# Shaping a minibinder for chemotaxis protein CheX

The target is chemotaxis protein CheX from a Lachnospiraceae bacterium.

Target sequence: MAANINVEYINPILKATVTVVRDACRLDVAIGKPSLATASFTDDEFLILMGITGEMKGQAIIDFPIEGGKEIASAMCMMPIESLDELAQSAICELCNMILGNSATLYSVAGRAIDITPPTICTGNVVFNANYAANIKIPILKDGARLFDINIAIKGDD

Starting binder: EEYLSLEEVLEYVEELREEYGDNVEVDIEEEDGNLYIEVEINLDNGEEVSIYFLLDEENGIIVIVKIITDPDGDIDVYIEIVPLQ

Structure prediction before any mutation:
């Protein structure tokens, strides 16, 4: 049985993502066509996992294809980054920490008791269990091309 | 506690077509057994509204995503998830 989920719980995460990428990376980005997420990711992608707790429970998974990750890392470091090495991964984690902080501010302003946990790097082939009420993939685009996806998985009410 | 059917979604889309006329575009796609309905509305104030109805038959839900882009590029996103009848 699907659960009713208040859309206001998700907006701050997506708004924070766009804001932080525009401000920290100076990249003009847009939200692409949302889709229903599938549960697996390949080793060609760099994944950041953040938990969502409080009034809403779930997780946010940010998946960076190699080229998008390099572009983000290059912008953060203000120098060309040619591989997703430790420096690149650290830069991407810093971006995700900024998204966490911006989201927390937006939740606080909205009066929501929702917390996002610190980002965790996920490596290797990753498969997510389908224990969530909804799994939504939202691409973030630069010039119409995929930079990365944010995947939001939301637990239903018991 | 409240449900939406595909018929109700299509009725709402037709109401939007009647209200906005040539300022609305509708695209309907099917992928992996899921029906995706996209409605794009160009408002007179320069805002662009995109509404996506993602019908997840396997999980019995409809995911509704509304994206509002103002003329300055600022974005607001709203997501609603309701049971599918």
């Amino acid at each position: 049985m699907a659960a009713n989920i208040n859309v206001e719980y998700i907006n701050p995460i997506l708004k924070a993502t766009v804001t932080v990428v525009r401000d920290a990376c100076r990249l003009d980005v847009a939200i692409g066509k949302p889709s229903l997420a599938t549960a697996s990711f390949t080793d060609d992608e760099f994944l950041i996992l953040m938990g969502i707790t409080g009034e809403m429970k779930g997780q946010a998974i940010i998946d960076f294809p190699i080229e998008g990750g390099k572009e983000i890392a290059s912008a953060m470091c203000m120098m060309p980054i040619e591989s997703l090495d430790e420096l690149a991964q650290s830069a991407i984690c810093e971006l995700c920490n900024m998204i966490l902080g911006n989201s927390a501010t937006l939740y606080s302003v909205a009066g929501r008791a929702i917390d996002i946990t610190p980002p965790t790097i996920c490596t290797g082939n990753v498969v997510f269990n389908a224990n969530y009420a909804a799994n939504i993939k939202i691409p973030i685009l630069k010039d119409g091309a995929r930079l990365f996806d944010i995947n939001i998985a939301i637990k239903g009410d018991d | 506690e409240e449900y939406l059917s595909l018929e109700e979604v299509l009725e709402y889309v037709e109401e939007l077509r009647e209200e906005y006329g040539d300022n609305v575009e509708v695209d309907i796609e099917e992928e992996d057994g899921n029906l995706y309905i996209e409605v794009e509305i160009n408002l007179d104030n320069g805002e662009e509204v995109s509404i996506y109805f993602l019908l997840d038959e396997e999980n019995g839900i409809i995911v509704i995503v509304k994206i509002i882009t103002d003329p300055d590029g600022d974005i607001d996103v709203y997501i609603e998830i309701v049971p599918l009848q």

Every structure and binding effect here comes from computation rather than measurement.

## The binder's sheet and its edge strand

What happens when the starting binder takes E1N at its N-terminus and L54I in strand 3?

Result: The mutant outperforms the start in silico and becomes the running best. Position 1 has no lasting target contact either way. Ile54 still rests against the target's Ser35 and Leu36 but leaves Pro34, and the binder's Glu38 loses its salt bridge to target Lys33. The contacts do not explain the gain, though β-branched isoleucine may suit a strand better than leucine.

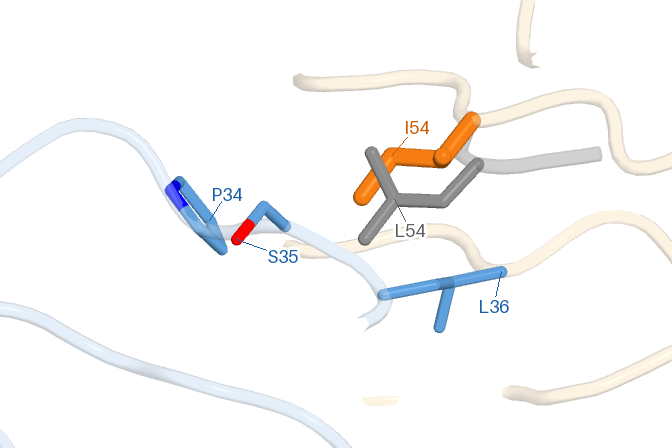
L54I beside target Pro34, Ser35 and Leu36, with the old side chain gray, the new one orange and target residues blue. The close-ups each come from a single predicted structure, whose polar contacts are dashed; the text counts only contacts that most of the models share.

How do Y36F, I54V and I67M fare together, across strands 2, 3 and 4?

Result: This mutant underperforms by a wide margin in silico. No reliable bound arrangement emerges, so its contacts are unknown. Phenylalanine lacks the hydroxyl with which the binder's Tyr36 bonds to the backbone of target Leu36, valine shortens position 54, and methionine replaces a side chain lying against target Ile31. Any of these could contribute.

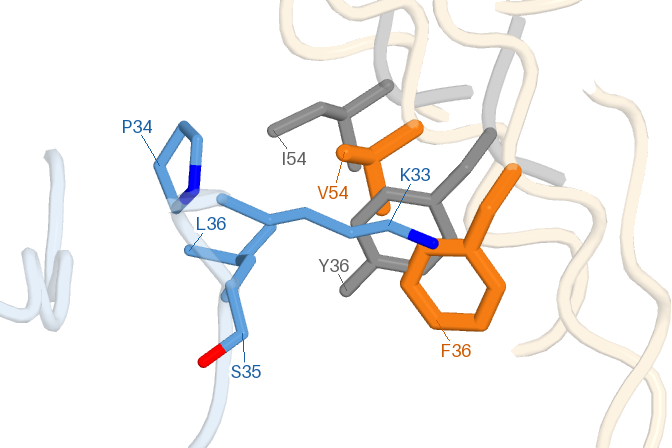
Y36F and I54V, with the target loop from Lys33 to Leu36.

What about E29P in strand 1, with G73A and P83E at opposite ends of strand 5?

Result: In silico, it underperforms the running best. Ala73 keeps the backbone hydrogen bond to target Arg22, and Glu83 still meets target Ala2. Pro29 gives up a salt bridge to target Lys33 and, having no amide hydrogen, may also disturb its own strand.

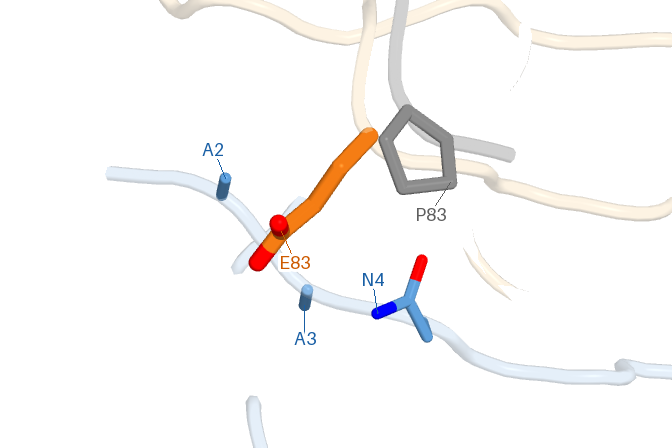
P83E near target Ala2, Ala3 and Asn4.

What follows from Y36W in strand 2, with V77A and I79L in strand 5?

Result: The combination underperforms in silico. Trp36 leans on target Lys33 without the tyrosine's hydrogen bond. Ala77 keeps its backbone bond to target Asn11 but no longer reaches target Leu14 or Ile31, which probably leaves a hydrophobic patch poorly covered. Leu79 trades packing against target Val7 for a backbone bond to it.

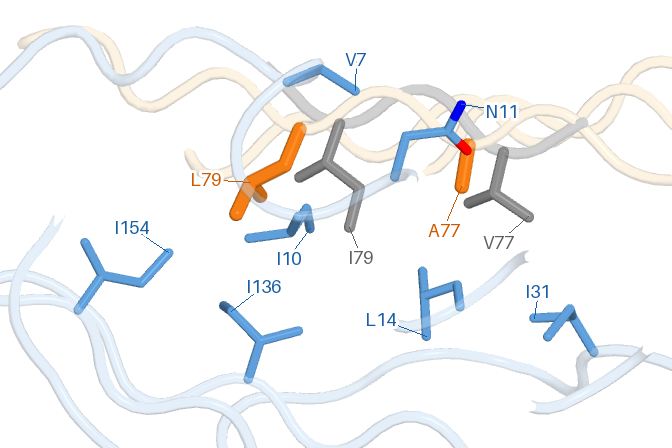
I79L and V77A among target Val7, Ile10, Leu14, Ile31 and Ile136.

And if position 36 shrinks, as Y36T, alongside E80L in strand 5?

Result: This pair outperforms the running best in silico, and both replacements carry forward. Thr36 drops the tyrosine's contacts and only grazes target Lys33. Where Glu80 merely brushes target Val7, Leu80 settles against target Asn6. The binder also gains a backbone bond from Ile79 to target Val7 and a hydrogen bond from Asp76 to target Asn11. Strand 5 seems better seated, though neither replacement can claim that alone.

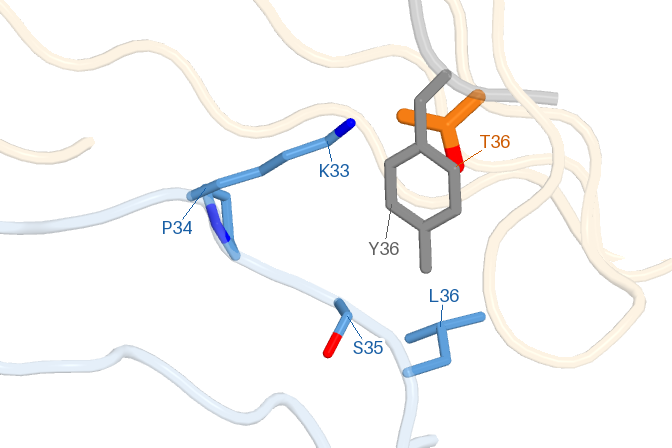
Y36T facing target Lys33, Pro34, Ser35 and Leu36.

## The target's Leu36 loop and N-terminal segment

How does the design respond to I54V together with L80Q?

Result: It underperforms heavily in silico. Val54 holds target Leu36 but loses Ser35, and Gln80 no longer lies against target Asn6. The backbone bond from binder Ile75 to target Lys15 also disappears. Less nonpolar surface at both replaced positions may loosen the fit.

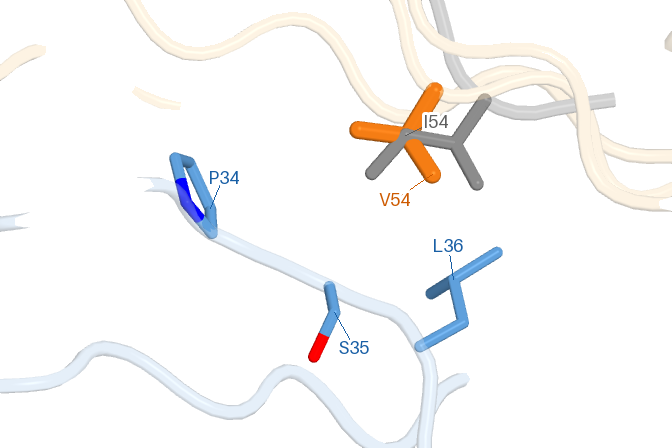
I54V next to target Pro34, Ser35 and Leu36.

What comes of three larger side chains in strands 3, 4 and 5: D56M, V63L and G73W?

Result: The mutant greatly underperforms in silico, and it cannot be placed on the target with confidence. In the running best, Asp56 and Val63 both touch target Leu36, Val63 also meets target Ile136, and the Gly73 backbone bonds to target Arg22. Crowding is plausible, but there are no dependable new contacts to show it.

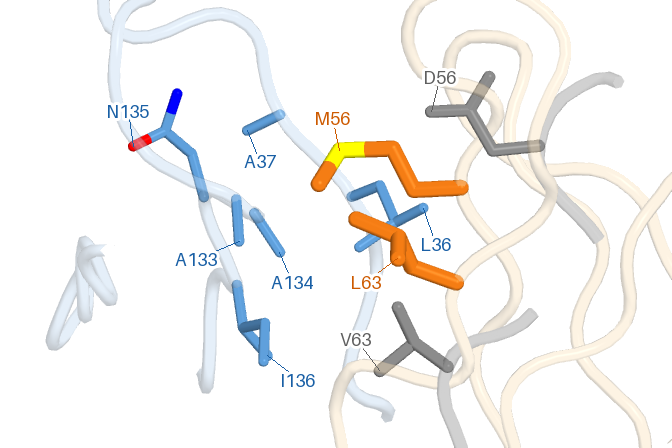
V63L and D56M laid onto the earlier design's pose, near target Leu36, Ala134 and Ile136.

Where do Y52F in strand 3 and I81S in strand 5 lead?

Result: Together they underperform the running best in silico. Phe52 preserves the ring's contacts with target Lys33 and Pro34. Ser81 bonds to the backbone of target Ala133 but abandons both packing and backbone pairing with target Ile5. Strand 5 also loses its backbone bonds to target Lys15 and Arg22, suggesting that it shifts along its length.

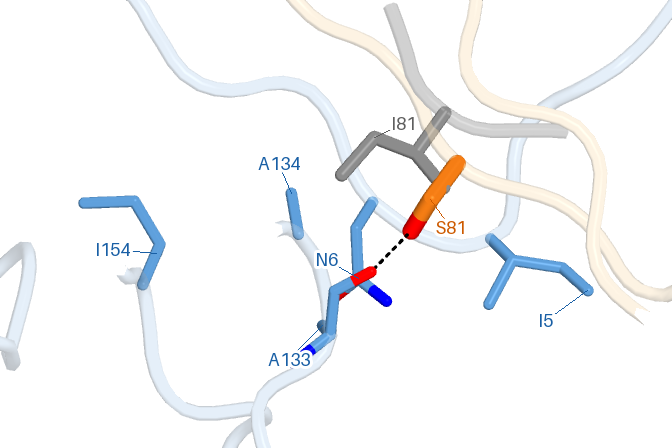
I81S with target Ile5, Asn6, Ala133 and Ala134.

What if the replacement at position 52 is Y52A, paired with V82L in strand 5?

Result: In silico this mutant underperforms by a long way. Ala52 cannot reach target Lys33 and Pro34, which both tyrosine and phenylalanine cover, so the ring probably matters. Leu82 may share the blame, since it exchanges valine's packing against target Asn4 for a faint touch on Ala3.

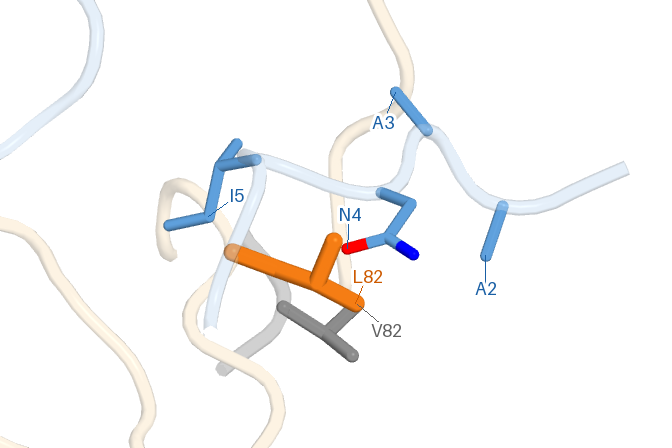
V82L along the target segment from Ala2 to Ile5.

How do I61Y in strand 4 and G73Q and L80Y in strand 5 play out?

Result: The trio underperforms sharply in silico. Position 61 stays marginal, and Gln73 retains the backbone bond to target Arg22. Tyr80 loses leucine's packing against target Asn6, and its neighbour Ile81 stops pairing with target Ile5. An aromatic ring at position 80 may fit poorly where the two backbones meet.

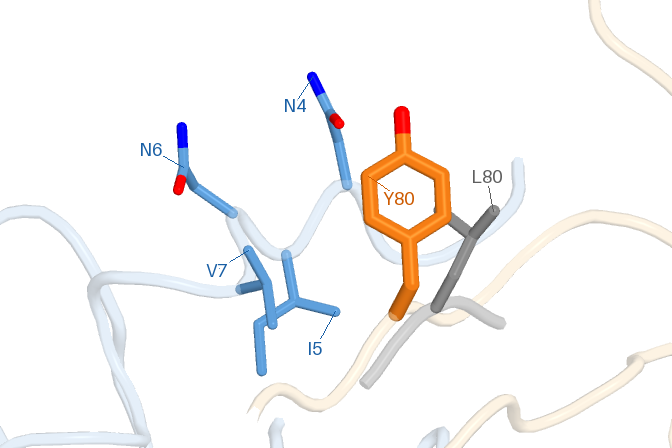
L80Y alongside target Asn4, Ile5, Asn6 and Val7.

## Strand 5 along the target helix

What is the effect of E2V near the binder's N-terminus, with I75M and L80F?

Result: This mutant strongly underperforms in silico. Val2 makes no lasting contact. Met75 still touches target Val18 and Ile31 but loses Leu14 and Lys15. Phe80 only skims target Ile5 and Asn6, and the backbone pairing on both sides of it, to target Ile5 and Val7, is gone. That resembles the Tyr80 mutant and adds to the suspicion about rings here.

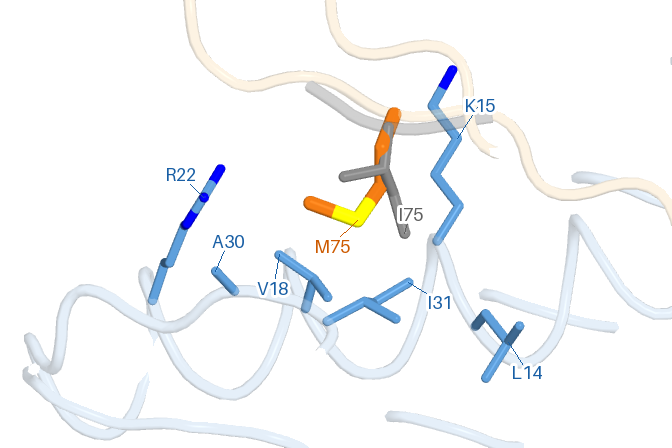
I75M amid target Leu14, Lys15, Val18 and Ile31.

What do two small side chains, from G73S and V77A, do to strand 5?

Result: The pair underperforms severely in silico, leaving no trustworthy model of the complex. In the running best, Val77 rests against target Leu14, a contact that alanine loses in the earlier V77A mutant. Serine may also restrict a backbone shape that Gly73 allows. Neither replacement is tested alone.

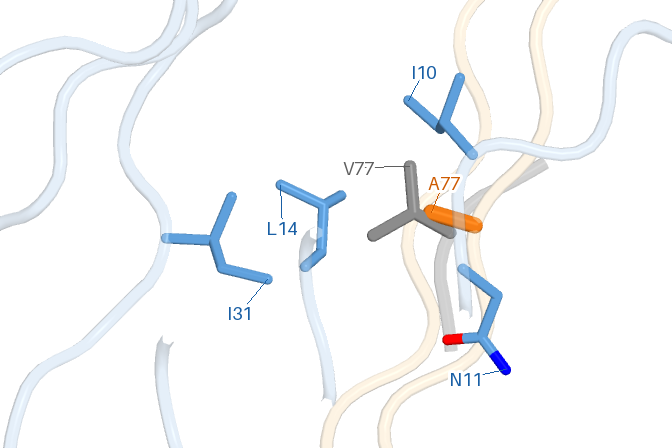
V77A with target Ile10, Asn11, Leu14 and Ile31.

How does the same strand take D76T and I79V?

Result: The mutant underperforms the running best in silico. Asp76 forms a salt bridge with target Lys15 and a hydrogen bond with target Asn11, and neutral Thr76 makes neither. Val79 touches target Ile10 and Ile136 but loses packing and backbone pairing with Val7. Both newcomers generally favor strands, which apparently does not repay these losses.

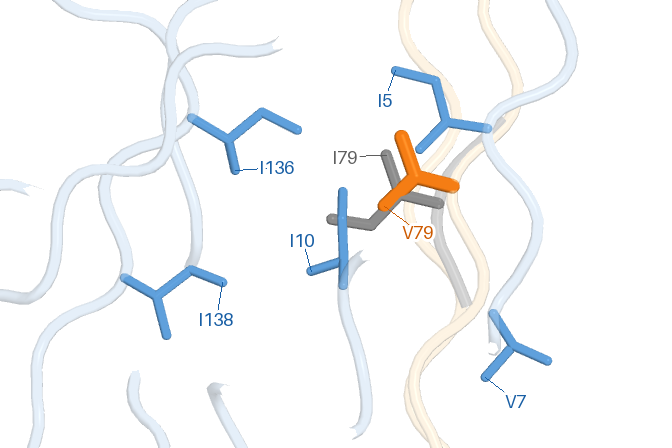
I79V near target Val7, Ile10 and Ile136.

## The rim around target Lys33 and Leu36

What does the binder make of E2D, with N34L in strand 2 and I54V in strand 3?

Result: It underperforms by a large margin in silico. Binder positions 2 and 34 hardly touch the target before or after. Val54 again loses target Ser35, and Asp76 loses its bond to target Asn11. Every mutant carrying I54V falls far behind, which suggests that isoleucine's extra carbon matters, although other replacements always accompany it.

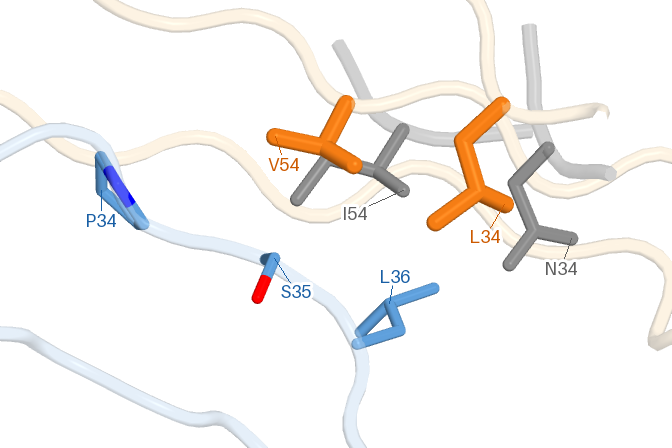
I54V and N34L around target Pro34, Ser35 and Leu36.

What happens with E29L, T36N and D76S, in strands 1, 2 and 5?

Result: In silico, the set underperforms. Asn36, like threonine, only brushes target Lys33. Two salt bridges vanish, from binder Glu29 to target Lys33 and from binder Asp76 to target Lys15. The binder's Asp74 takes up that second lysine, apparently without making good the loss, perhaps because Ser76 also lacks the bond to target Asn11.

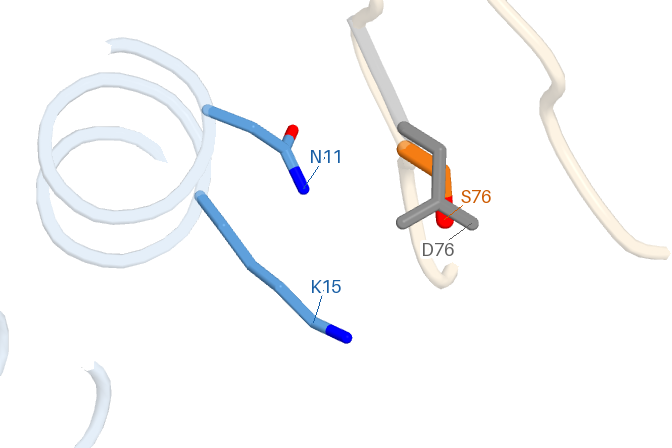
D76S opposite target Asn11 and Lys15.

And when two other aspartates become serine, through D56S and D74S?

Result: This mutant roughly matches the running best in silico and is not carried forward. Ser56 has less contact with target Leu36 than aspartate does, position 74 stays at the fringe of target Arg22, and binder Ile75 leaves target Leu14. Neither aspartate forms a salt bridge in the running best, which may explain the tolerance.

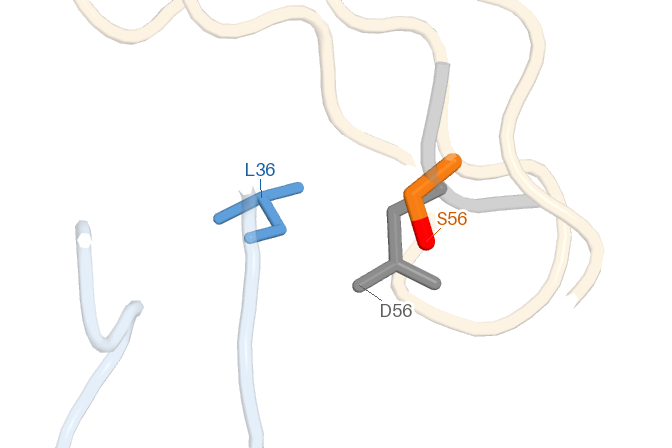
D56S beside target Leu36.

## The two sides of the binder's sheet

What follows from N23Q in a loop, with I75P and I81V in strand 5?

Result: The mutant outperforms in silico and becomes the running best. Position 23 has no steady contact before or after. Pro75 gives up packing against target Leu14 and Lys15, yet keeps Val18, Ile31 and the backbone bond to Lys15, which a proline carbonyl can still accept. Val81 retains backbone pairing with target Ile5, and binder Asp74 gains a salt bridge to target Arg22. Proline often disrupts strands, but near this strand's start it may fix a useful shape. Its own share of the gain is unknown.

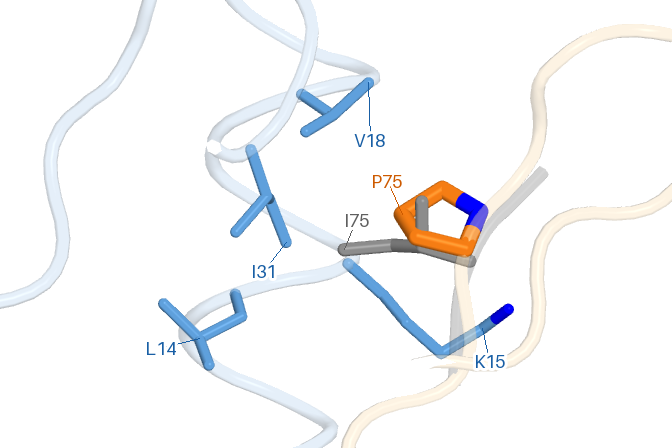
I75P with target Leu14, Lys15, Val18 and Ile31.

Across the sheet, how do E29Y in strand 1 and N34H and I37V in strand 2 fare?

Result: They outperform the running best in silico, and all three are kept. Tyr29 gives up the salt bridge to target Lys33, but the binder's Glu38 takes it over, a handover absent from the Pro29 and Leu29 mutants. His34 lies against target Leu36, which asparagine only grazes, while position 37 stays out of steady contact. The added packing, with the lysine still paired, may account for the gain.

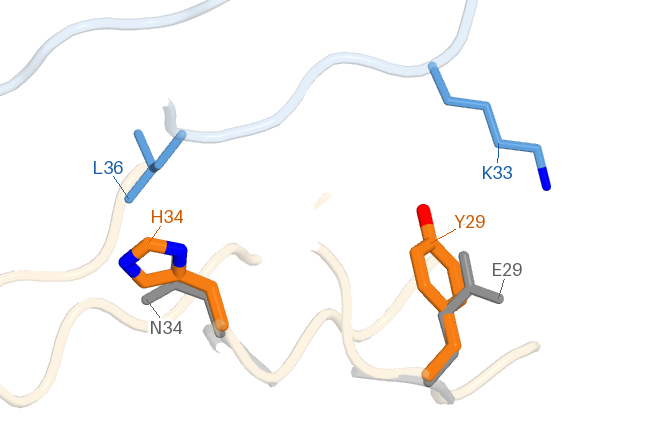
E29Y and N34H near target Lys33 and Leu36.

## What CheX wants from a binder

That mutant is the overall best, and it far outperforms the start in silico. It carries E1N, N23Q, E29Y, N34H, Y36T, I37V, L54I, I75P, E80L and I81V, and its interface is predicted with confidence.

Final binder: NEYLSLEEVLEYVEELREEYGDQVEVDIYEEDGHLTVEVEINLDNGEEVSIYFILDEENGIIVIVKIITDPDGDPDVYILVVPLQ

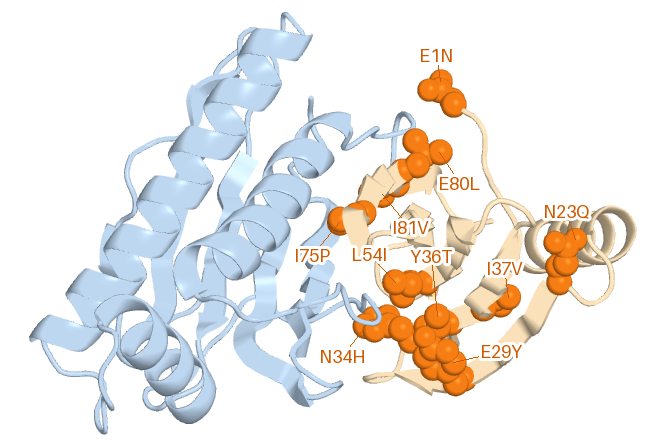
The whole final complex, with the target pale blue, the binder pale orange and side chains that differ from the start as orange spheres.

The predictions favor an edge strand fastened by its backbone. Binder positions 79 and 81 pair with target Val7 and Ile5, while 73, 75 and 77 bond to target Arg22, Lys15 and Asn11. The preferred side chains there are mostly aliphatic: Pro75 against target Val18 and Ile31, Val77 against target Leu14, Ile79 among target Val7, Ile10 and Ile136, and Leu80, Val81 and Val82 along the target's N-terminal segment. Glycine remains the choice at 73.

On the sheet's face, the predictions favor a ring at binder position 52, isoleucine at 54, valines at 63 and 65, and histidine at 34, together covering the target loop from Lys33 to Leu36. Binder position 36 can be small. Acidic residues at 38, 74 and 76 answer the target's Lys33, Arg22 and Lys15.

The predictions disfavor shortening binder positions 52, 54, 77 or 79, placing a ring or glutamine at 80 or serine at 81, and removing the charge at 76. Because every mutant combines replacements, each of these preferences is an inference from the pattern across mutants.